The target is a HutD family protein from Acetobacter, and the sequence may cover just one domain of it.

Target sequence: MWQRQCLSEIRAQPWRNGQGVTRLIAEETTSGAGLQWRLSVADILNDAPFSRFRGWWRYFAILSQGEVALSAKDKSWCHLIKNKNSPIEFSGDEDVLSACSAGGVQALNLMIKDEKDNVKKIDFSFFDKQFSFSGKNKGTQRVFIFPSVGRWVLSRNDSSDMRLLPGEVWNCVVSDNSENILIPQEKESSLFRIIL

Starting nanobody, numbered sequentially along the chain: QVQLQESGGGLVQPGGSLRLSCAASGSVPFIFFMGWYRQAPGKQREQVATIWIANVTDYADSVKGRFTISRDNAKNTVYLQMNSLKPEDTAVYYCNAGYVLGYSSKGESWGQGTQVTVSS

Modelled complex:
């Protein structure tokens, strides 16, 4: 059963430096082993260093209008990212600096505990055209969908069509053969899908 | 493709001051850092000072408290204020800038260098 949340209705936690807020979307904690992954959406208001999270792997994408420039302080890489780009990934132990366009941006963050097989199981994908997926031969999967540009329709053979809009997050546990079809409704459309 | 134009080098007595400038020109989406390296005869080029976005600055230990890096974003210009100069500061000073060209494409530029000589 697909469930919808509006990002604006999720509790925002201000940063100590006043340069943004974070909304926790979901996380998984294992008793005795602690936090395994965390999915959040941040409003980034100004240029800032990223916090370091030793032992974690990070995925980063932009949901809103505008752009973010990211650079590793060791000068090994940089990116200029918009809401129509694939997510980037990097070690949480890196020193990273960011600059955002005027008015700020809204960013999608996924942190995964950096253990041998954990990162290989993550699928964080960008789509700008129709696509489909199912749970066939994949076991139980927790799926999150973040429309970033344009309207989308989620079609299933066992339910009414669902309309997906920017500013929402949709999630489901997917384990069956039923096909989930994502259909863009405008020429300029994009979304992110995360499978955990 | 950023081009860098340095100015402000010269001859100064120990204890004196100089101000270096480096102006960046060219069309790039974003400049992440600008700064200076220096190279004395027979020595390796060493980092002197760097200014990053978000006003993050880095200094070599040998210049902390004496040198100050600053920027004027409207002019895409970085300045190095050098106070309490010592003979050991004698070197060619090179301006350096790093920038993004696109989604994952980066560039780095260097100036031609300006001579600073500290001599009594």
């Amino acid at each position: 059963m697909w469930q919808r949340q509006c990002l604006s209705e999720i509790r925002a936690q201000p940063w100590r430096n006043g340069q943004g807020v974070t909304r926790l979307i979901a996380e998984e904690t294992t008793s005795g082993a602690g936090l395994q992954w965390r999915l959040s959406v941040a409003d980034i208001l100004n240029d800032a260093p990223f916090s370091r999270f030793r032992g974690w792997w990070r995925y980063f994408a932009i949901l809103s209008q505008g752009e973010v420039a990211l650079s590793a302080k060791d000068k090994s890489w940089c990116h200029l990212i918009k809401n129509k780009n694939s997510p980037i990934e990097f070690s949480g132990d890196e020193d990273v600096l960011s600059a955002c366009s005027a008015g700020g941006v809204q960013a999608l963050n996924l942190m995964i505990k950096d253990e041998k097989d954990n990162v290989k199981k993550i699928d964080f994908s960008f789509f700008d055209k129709q696509f489909s997926f199912s749970g066939k031969n994949k076991g139980t999967q927790r799926v999150f969908i973040f429309p970033s540009v344009g309207r989308w329709v989620l079609s299933r053979n066992d339910s009414s069509d669902m309309r997906l809009l920017p500013g929402e997050v949709w999630n489901c546990v997917v384990s069956d053969n039923s096909e989930n079809i994502l259909i863009p409704q405008e020429k300029e459309s994009s979304l992110f899908r995360i499978i955990l | 493709q950023v081009q860098l134009q340095e100015s402000g080098g010269g001859l100064v007595q120990p204890g004196g001051s100089l101000r270096l400038s480096c102006a960046a020109s060219g069309s790039v989406p974003f400049i992440f850092f600008m700064g200076w390296y220096r190279q004395a005869p027979g020595k390796q080029r060493e980092q002197v000072a760097t200014i990053w976005i978000a006003n993050v600055t880095d200094y070599a230990d040998s210049v902390k408290g004496r040198f100050t890096i600053s920027r004027d974003n409207a002019k895409n210009t970085v300045y190095l204020q050098m106070n309490s100069l010592k003979p050991e500061d004698t070197a060619v000073y090179y301006c350096n800038a790093g920038y993004v060209l696109g989604y994952s494409s980066k560039g780095e530029s260097w100036g031609q260098g300006t001579q600073v000589t500290v001599s009594s």

All structures and effects on binding here are computed predictions, not measurements.

## Design 1: positions 100 and 103

CDR3 takes V to L at position 100 and Y to V at position 103. V100 rests on target C78, H79 and L80, while Y103 contacts the target's H79, L80, N85, S86 and I88.

Predicted binding is weaker, so the starting design remains the current lead. L100 keeps the same neighbors, but V103 retains only a backbone hydrogen bond with target L80. Valine probably lacks the reach of tyrosine, though either edit could contribute.

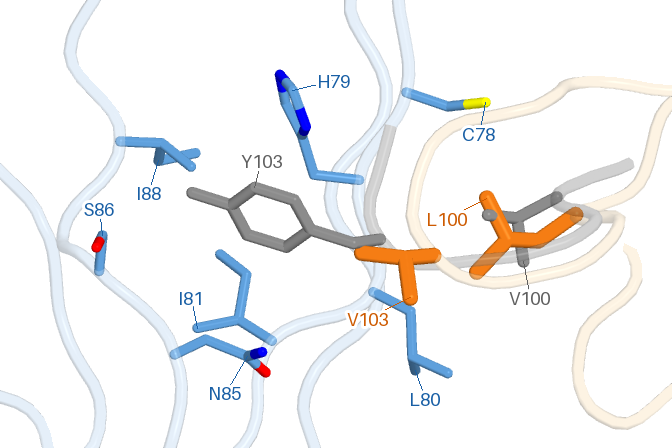
V to L at position 100 and Y to V at position 103 near target H79, L80 and I88, with old side chains gray, new ones orange and target residues blue. In every panel, a dashed line is a polar contact in that particular model; the discussion ignores those that don't recur across predictions.

## Design 2: positions 33, 52 and 104

The edits are F to Y at position 33 (CDR1), W to F at position 52 (CDR2) and S to M at position 104 (CDR3). F33 touches target K75, W52 covers target K73, K75 and L97, and S104 hydrogen-bonds to target H79.

A predicted gain makes this the current lead. Both new rings keep their predecessors' partners, and M104 lies against target H79 and I88. Binder T50 gains a hydrogen bond to target K75, while binder D58 loses its salt bridge with target K73. Added nonpolar contact and a better-held lysine may outweigh that loss.

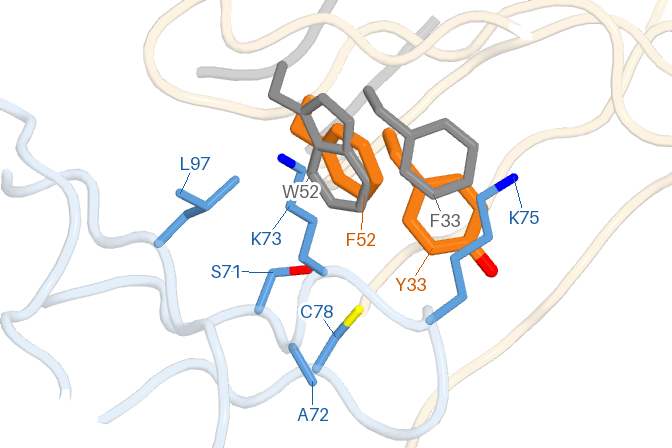
F to Y at position 33 and W to F at position 52, near target K73, K75 and L97.

## Design 3: positions 33 and 52

This design pairs Y to L at position 33 with F to Y at position 52. Both old rings touch target K75, and F52 also meets target K73 and L97.

Predicted binding is much weaker, and neither edit is kept. L33 still reaches target K75, but Y52 and binder T50 lose it. Removing the ring at 33 may disturb how the binder surrounds this lysine.

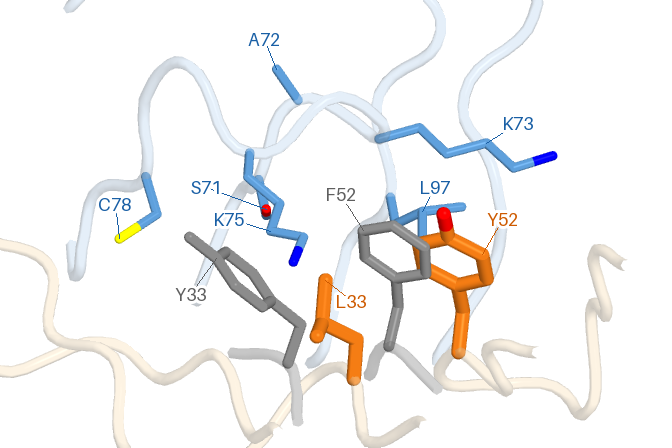
Y to L at position 33 and F to Y at position 52, near target K73, K75 and L97.

## Design 4: positions 29 and 30

CDR1 receives P to L at position 29 and F to R at position 30. In the current lead, P29 has no consistent partner and F30 touches target A69.

The pair is predicted to be beneficial and is carried forward. L29 and binder F32 now reach target L80, while R30 only grazes target E67, A69, L80 and A99. Better nonpolar cover from CDR1 is a plausible reason, although binder V100 lets go of that leucine.

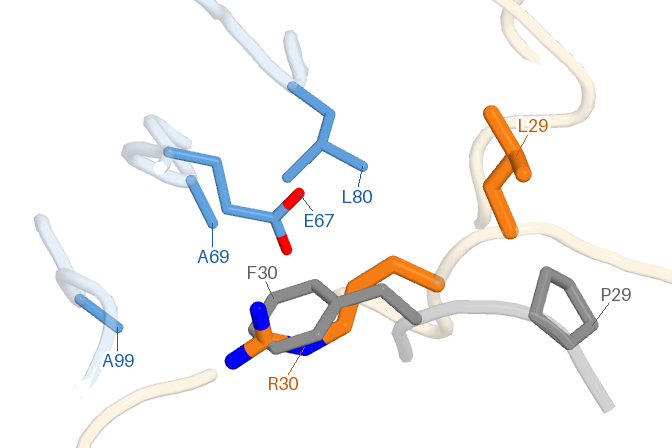
P to L at position 29 and F to R at position 30, near target E67, A69 and L80.

## Design 5: positions 102 and 107

CDR3 takes G to S at position 102 and G to Q at position 107. Neither glycine has a lasting contact with the target.

Predicted binding is stronger, giving a new current lead. The new residues also lack partners, but binder Y103 leaves target N85 and S86 to hydrogen-bond with E67 and lie against L80 and K82. Replacing flexible glycines may steer the loop toward this arrangement.

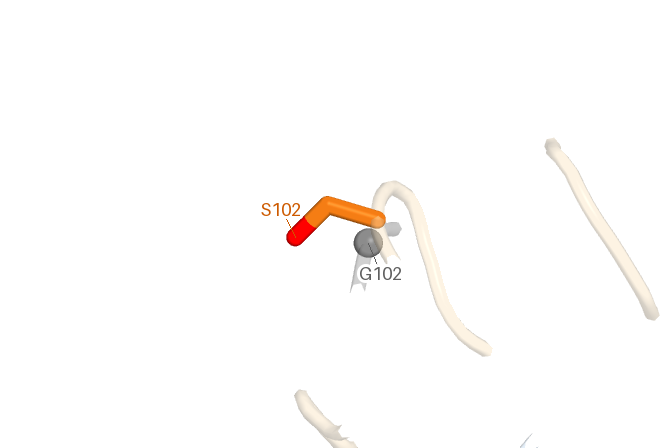
G to S at position 102, with no target residue close enough to draw.

## Design 6: positions 33 and 56

Here the edits are Y to D at position 33 and V to I at position 56, in CDR2. Y33 leans on target K75, and V56 on target L97.

The result is a large predicted loss, and both are dropped. I56 keeps its partner and D33 forms a salt bridge with target K75, but binder T50 loses that lysine. Charge pairing seems a poor substitute for a ring along the lysine's carbon chain.

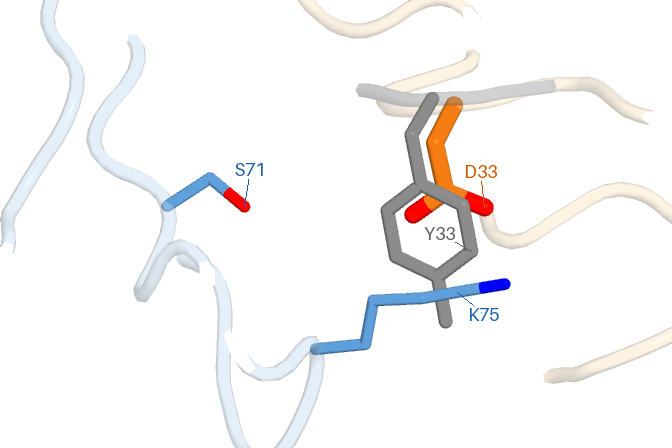
Y to D at position 33, near target S71 and K75.

## Design 7: positions 52 and 106

F to Y at position 52 comes with K to D at position 106, in CDR3. F52 contacts target K73, K75 and L97. K106 hydrogen-bonds to the backbone of target K75 and touches W77 and C78.

The pair is predicted to be about neutral, so the current lead stays. Y52 keeps the ring's contacts and adds a hydrogen bond to the backbone of target K73, while D106 bonds to that of C78. Tyrosine appears tolerable at 52, which points to L33 as the likelier problem in design 3.

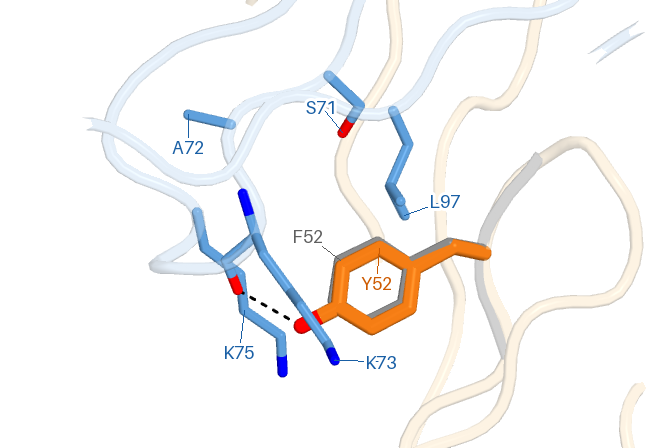
F to Y at position 52, near target K73, K75 and L97.

## Design 8: positions 50, 53 and 54

CDR2 takes T to E at position 50, I to W at position 53 and A to H at position 54. T50 hydrogen-bonds to target K75, I53 spans the target strands at A69–S71 and L97–A99, and A54 touches target D47.

These edits are predicted to be strongly deleterious and are discarded. E50 forms a salt bridge with target K75, H54 hydrogen-bonds to target D47, and W53 loses target L70. Larger side chains may fit poorly here despite the new polar bonds.

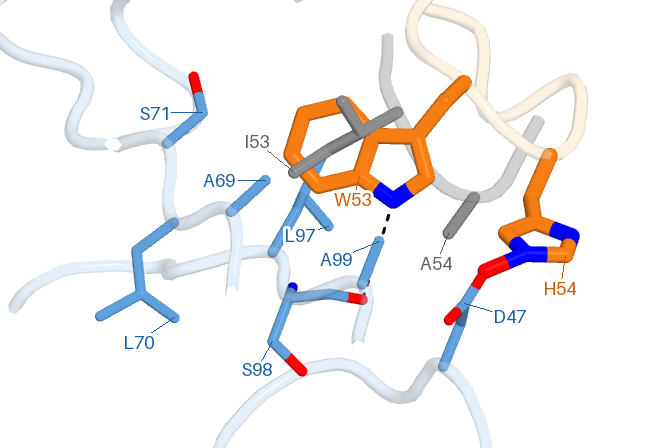
I to W at position 53 and A to H at position 54, near target D47, A69 and L97.

## Design 9: positions 50 and 54

This design combines T to L at position 50 with A to T at position 54. The old residues contact target K75 and D47, respectively.

Predicted binding is far weaker, leaving the current lead in place. L50 touches target K75 but cannot hydrogen-bond to it. T54 shifts to target S98 and A99, and binder I53 loses target A69, L70 and S71, suggesting that the added bulk displaces CDR2.

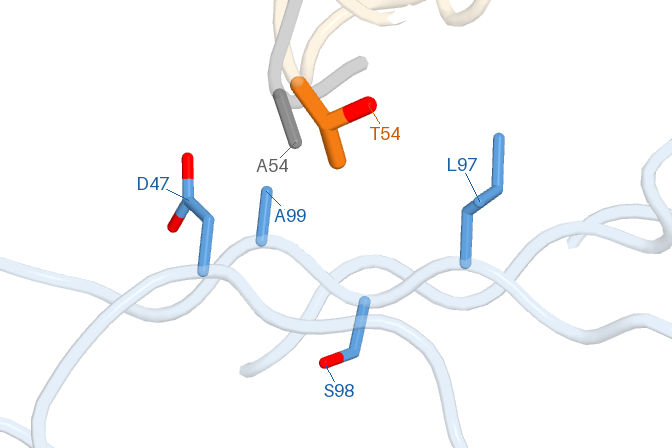
A to T at position 54, near target D47, S98 and A99.

## Design 10: positions 30 and 52

The edits are R to S at position 30 and F to M at position 52. R30 brushes target A69, L80 and A99, while F52 sits against target K73, K75 and L97.

A large predicted loss follows, and neither is retained. S30 touches target L80, but binder L29 loses it. M52 and binder D58 both lose target K73, perhaps because a flexible chain supports that lysine less well than a flat ring.

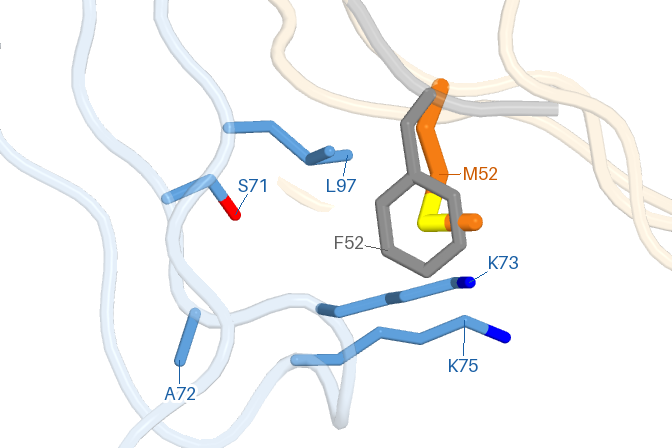
F to M at position 52, near target K73, K75 and L97.

## Design 11: positions 29 and 30

CDR1 takes L to K at position 29 and R to G at position 30. L29 rests on target L80, and R30 lightly contacts the same area.

Predicted binding is weaker, so the current lead holds. Neither new residue keeps a partner, and binder Y103 loses target E67 and K82. A charged lysine and a bare glycine probably offer the target's leucine too little nonpolar surface.

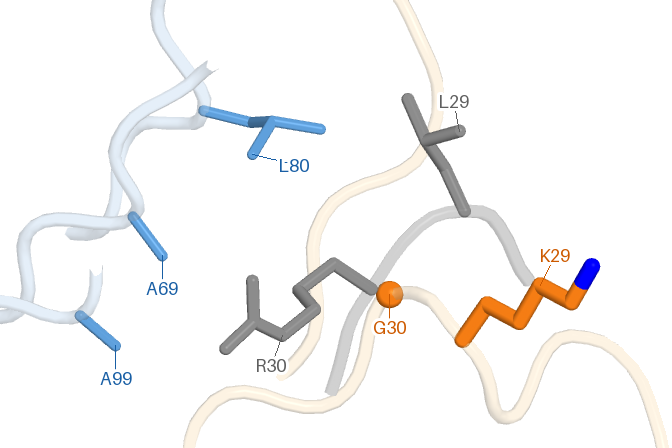
L to K at position 29 and R to G at position 30, near target A69, L80 and A99.

## Design 12: positions 100 and 101

CDR3 receives V to A at position 100 and L to Q at position 101. V100 only skims target C78 and L80, and L101 has no regular partner.

The edits are predicted to be beneficial, and this becomes the current lead. A100 grazes target L80 and Q101 stays free. Binder R30 settles against target A69 and L80, and binder Y103 against E67, while binder F32 loses target L70 and S71. Trimming position 100 may give neighbors room, but the contacts offer no clear explanation.

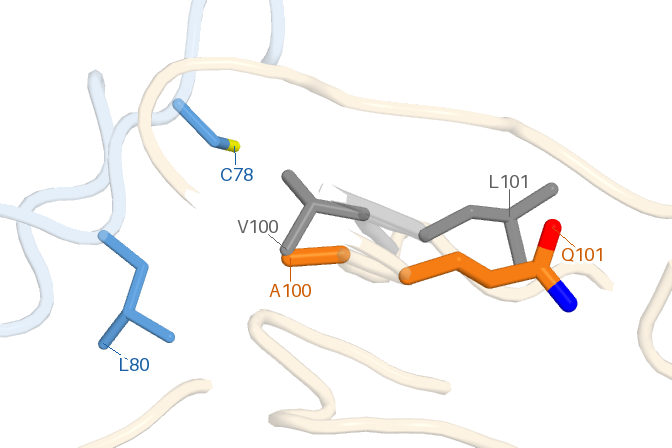
V to A at position 100 and L to Q at position 101, near target C78 and L80.

## Design 13: positions 33 and 52

Y to S at position 33 accompanies F to I at position 52. Y33 touches target K75 and C78, and F52 touches target K73, K75 and L97.

The design shows a large predicted loss and is set aside. S33 hardly reaches target K75, and I52 keeps only that lysine. Without either ring, this patch probably has too little cover.

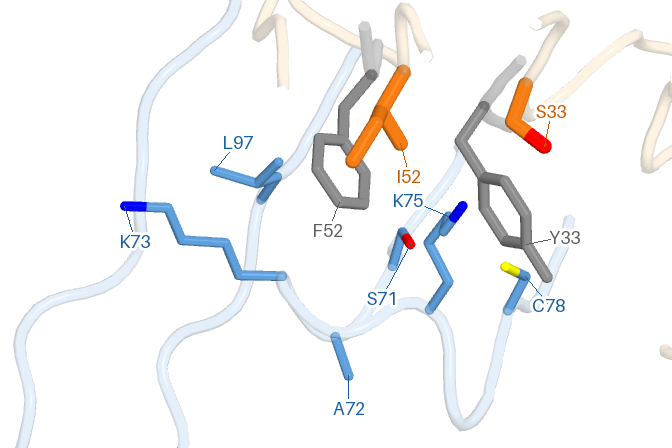
Y to S at position 33 and F to I at position 52, near target K73, K75, C78 and L97.

## Design 14: positions 32 and 104

The edits are F to W at position 32, in CDR1, and M to F at position 104. F32 lies on target A69 and C78–L80. M104 shares a backbone hydrogen bond with target L80 and touches I81, N85 and I88.

Predicted binding is much weaker, and both are rejected. W32 keeps the same neighbors, but F104 retains only target N85. A rigid ring may not fit where methionine does, although the bulkier tryptophan could also matter.

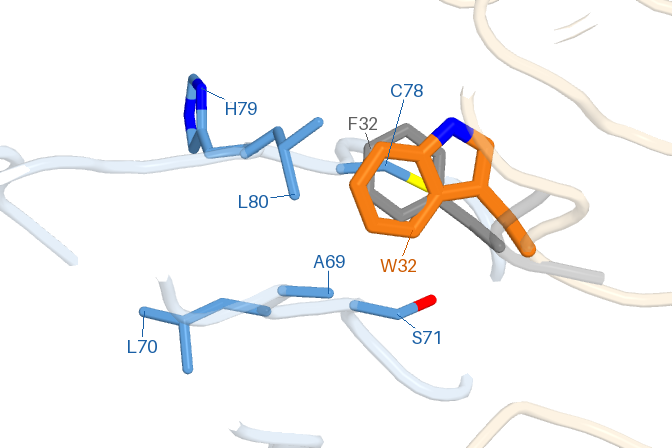
F to W at position 32, near target A69, C78, H79 and L80.

## Design 15: positions 54 and 103

This design has A to L at position 54 and Y to E at position 103. A54 touches target D47. Y103 hydrogen-bonds to target E67 and lies along L80–K82.

The pair is predicted to be strongly deleterious and is not kept. L54 adds target A48, L97 and A99, while binder I53 loses target L70. E103 forms salt bridges with target K82 and K84 but gives up E67, L80 and I81. Crowding in CDR2, loss of the ring, or both may be responsible.

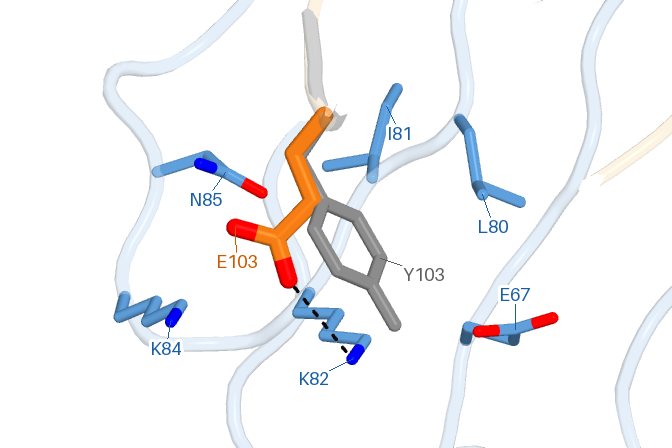
Y to E at position 103, near target E67, L80, K82 and K84.

## Design 16: positions 29, 32 and 103

The edits are L to Y at position 29, F to R at position 32 and Y to D at position 103. All the old residues touch target L80, with F32 also covering target A69, C78 and H79, and Y103 bonding to target E67.

Predicted binding is far weaker, and the current lead stands. The binder cannot be placed reliably, so its new contacts are unknown. Putting charges around a nonpolar patch is a plausible cause.

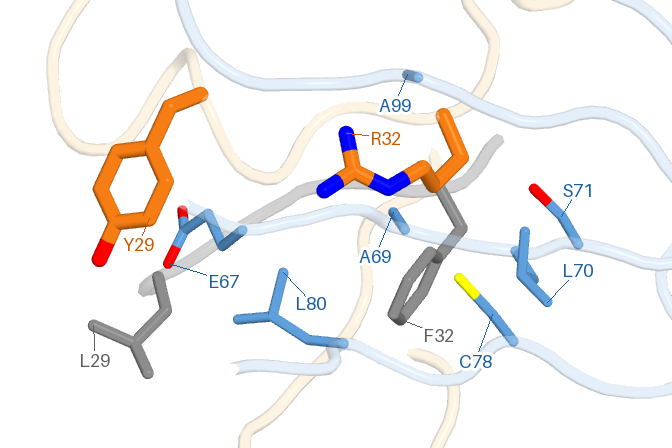
L to Y at position 29 and F to R at position 32, near target A69, C78 and L80.

## The resulting nanobody

Design 12 is the best overall and carries the edits of designs 2, 4, 5 and 12. Its predicted binding is much stronger than at the start, and its interface is modelled with confidence.

Final sequence: QVQLQESGGGLVQPGGSLRLSCAASGSVLRIFYMGWYRQAPGKQREQVATIFIANVTDYADSVKGRFTISRDNAKNTVYLQMNSLKPEDTAVYYCNAGYAQSYMSKQESWGQGTQVTVSS

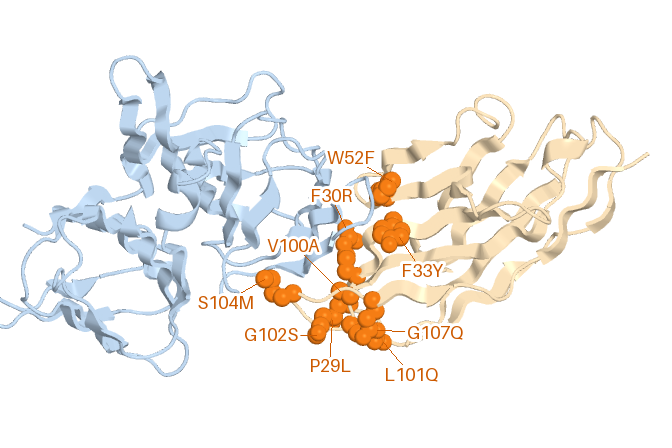
The final complex, with the target pale blue, the binder pale orange and side chains that differ from the start as orange spheres.

## What this target wants

Edits always came in groups, so preferences at single positions are inferences.

Around target K73, K75 and L97, the predictions favor aromatic rings at binder positions 33 and 52, with T50 and framework Y37 hydrogen-bonding to K75. On the adjoining strands, they favor the binder's I53 and a small A54.

Around target L80, they favor nonpolar cover from binder L29 and F32, with R30 alongside. In CDR3, they favor Y103 reaching target E67 and flexible M104 against target I81 and I88, supported by a small residue at 100 and polar residues at 101, 102 and 107.

The predictions argue against removing the rings at binder positions 33, 52 or 103, and against extra bulk at 50, 53 or 54. Acidic side chains at 33, 50 or 103 also look unpromising: each formed a salt bridge with a target lysine, yet each such design showed a large predicted loss.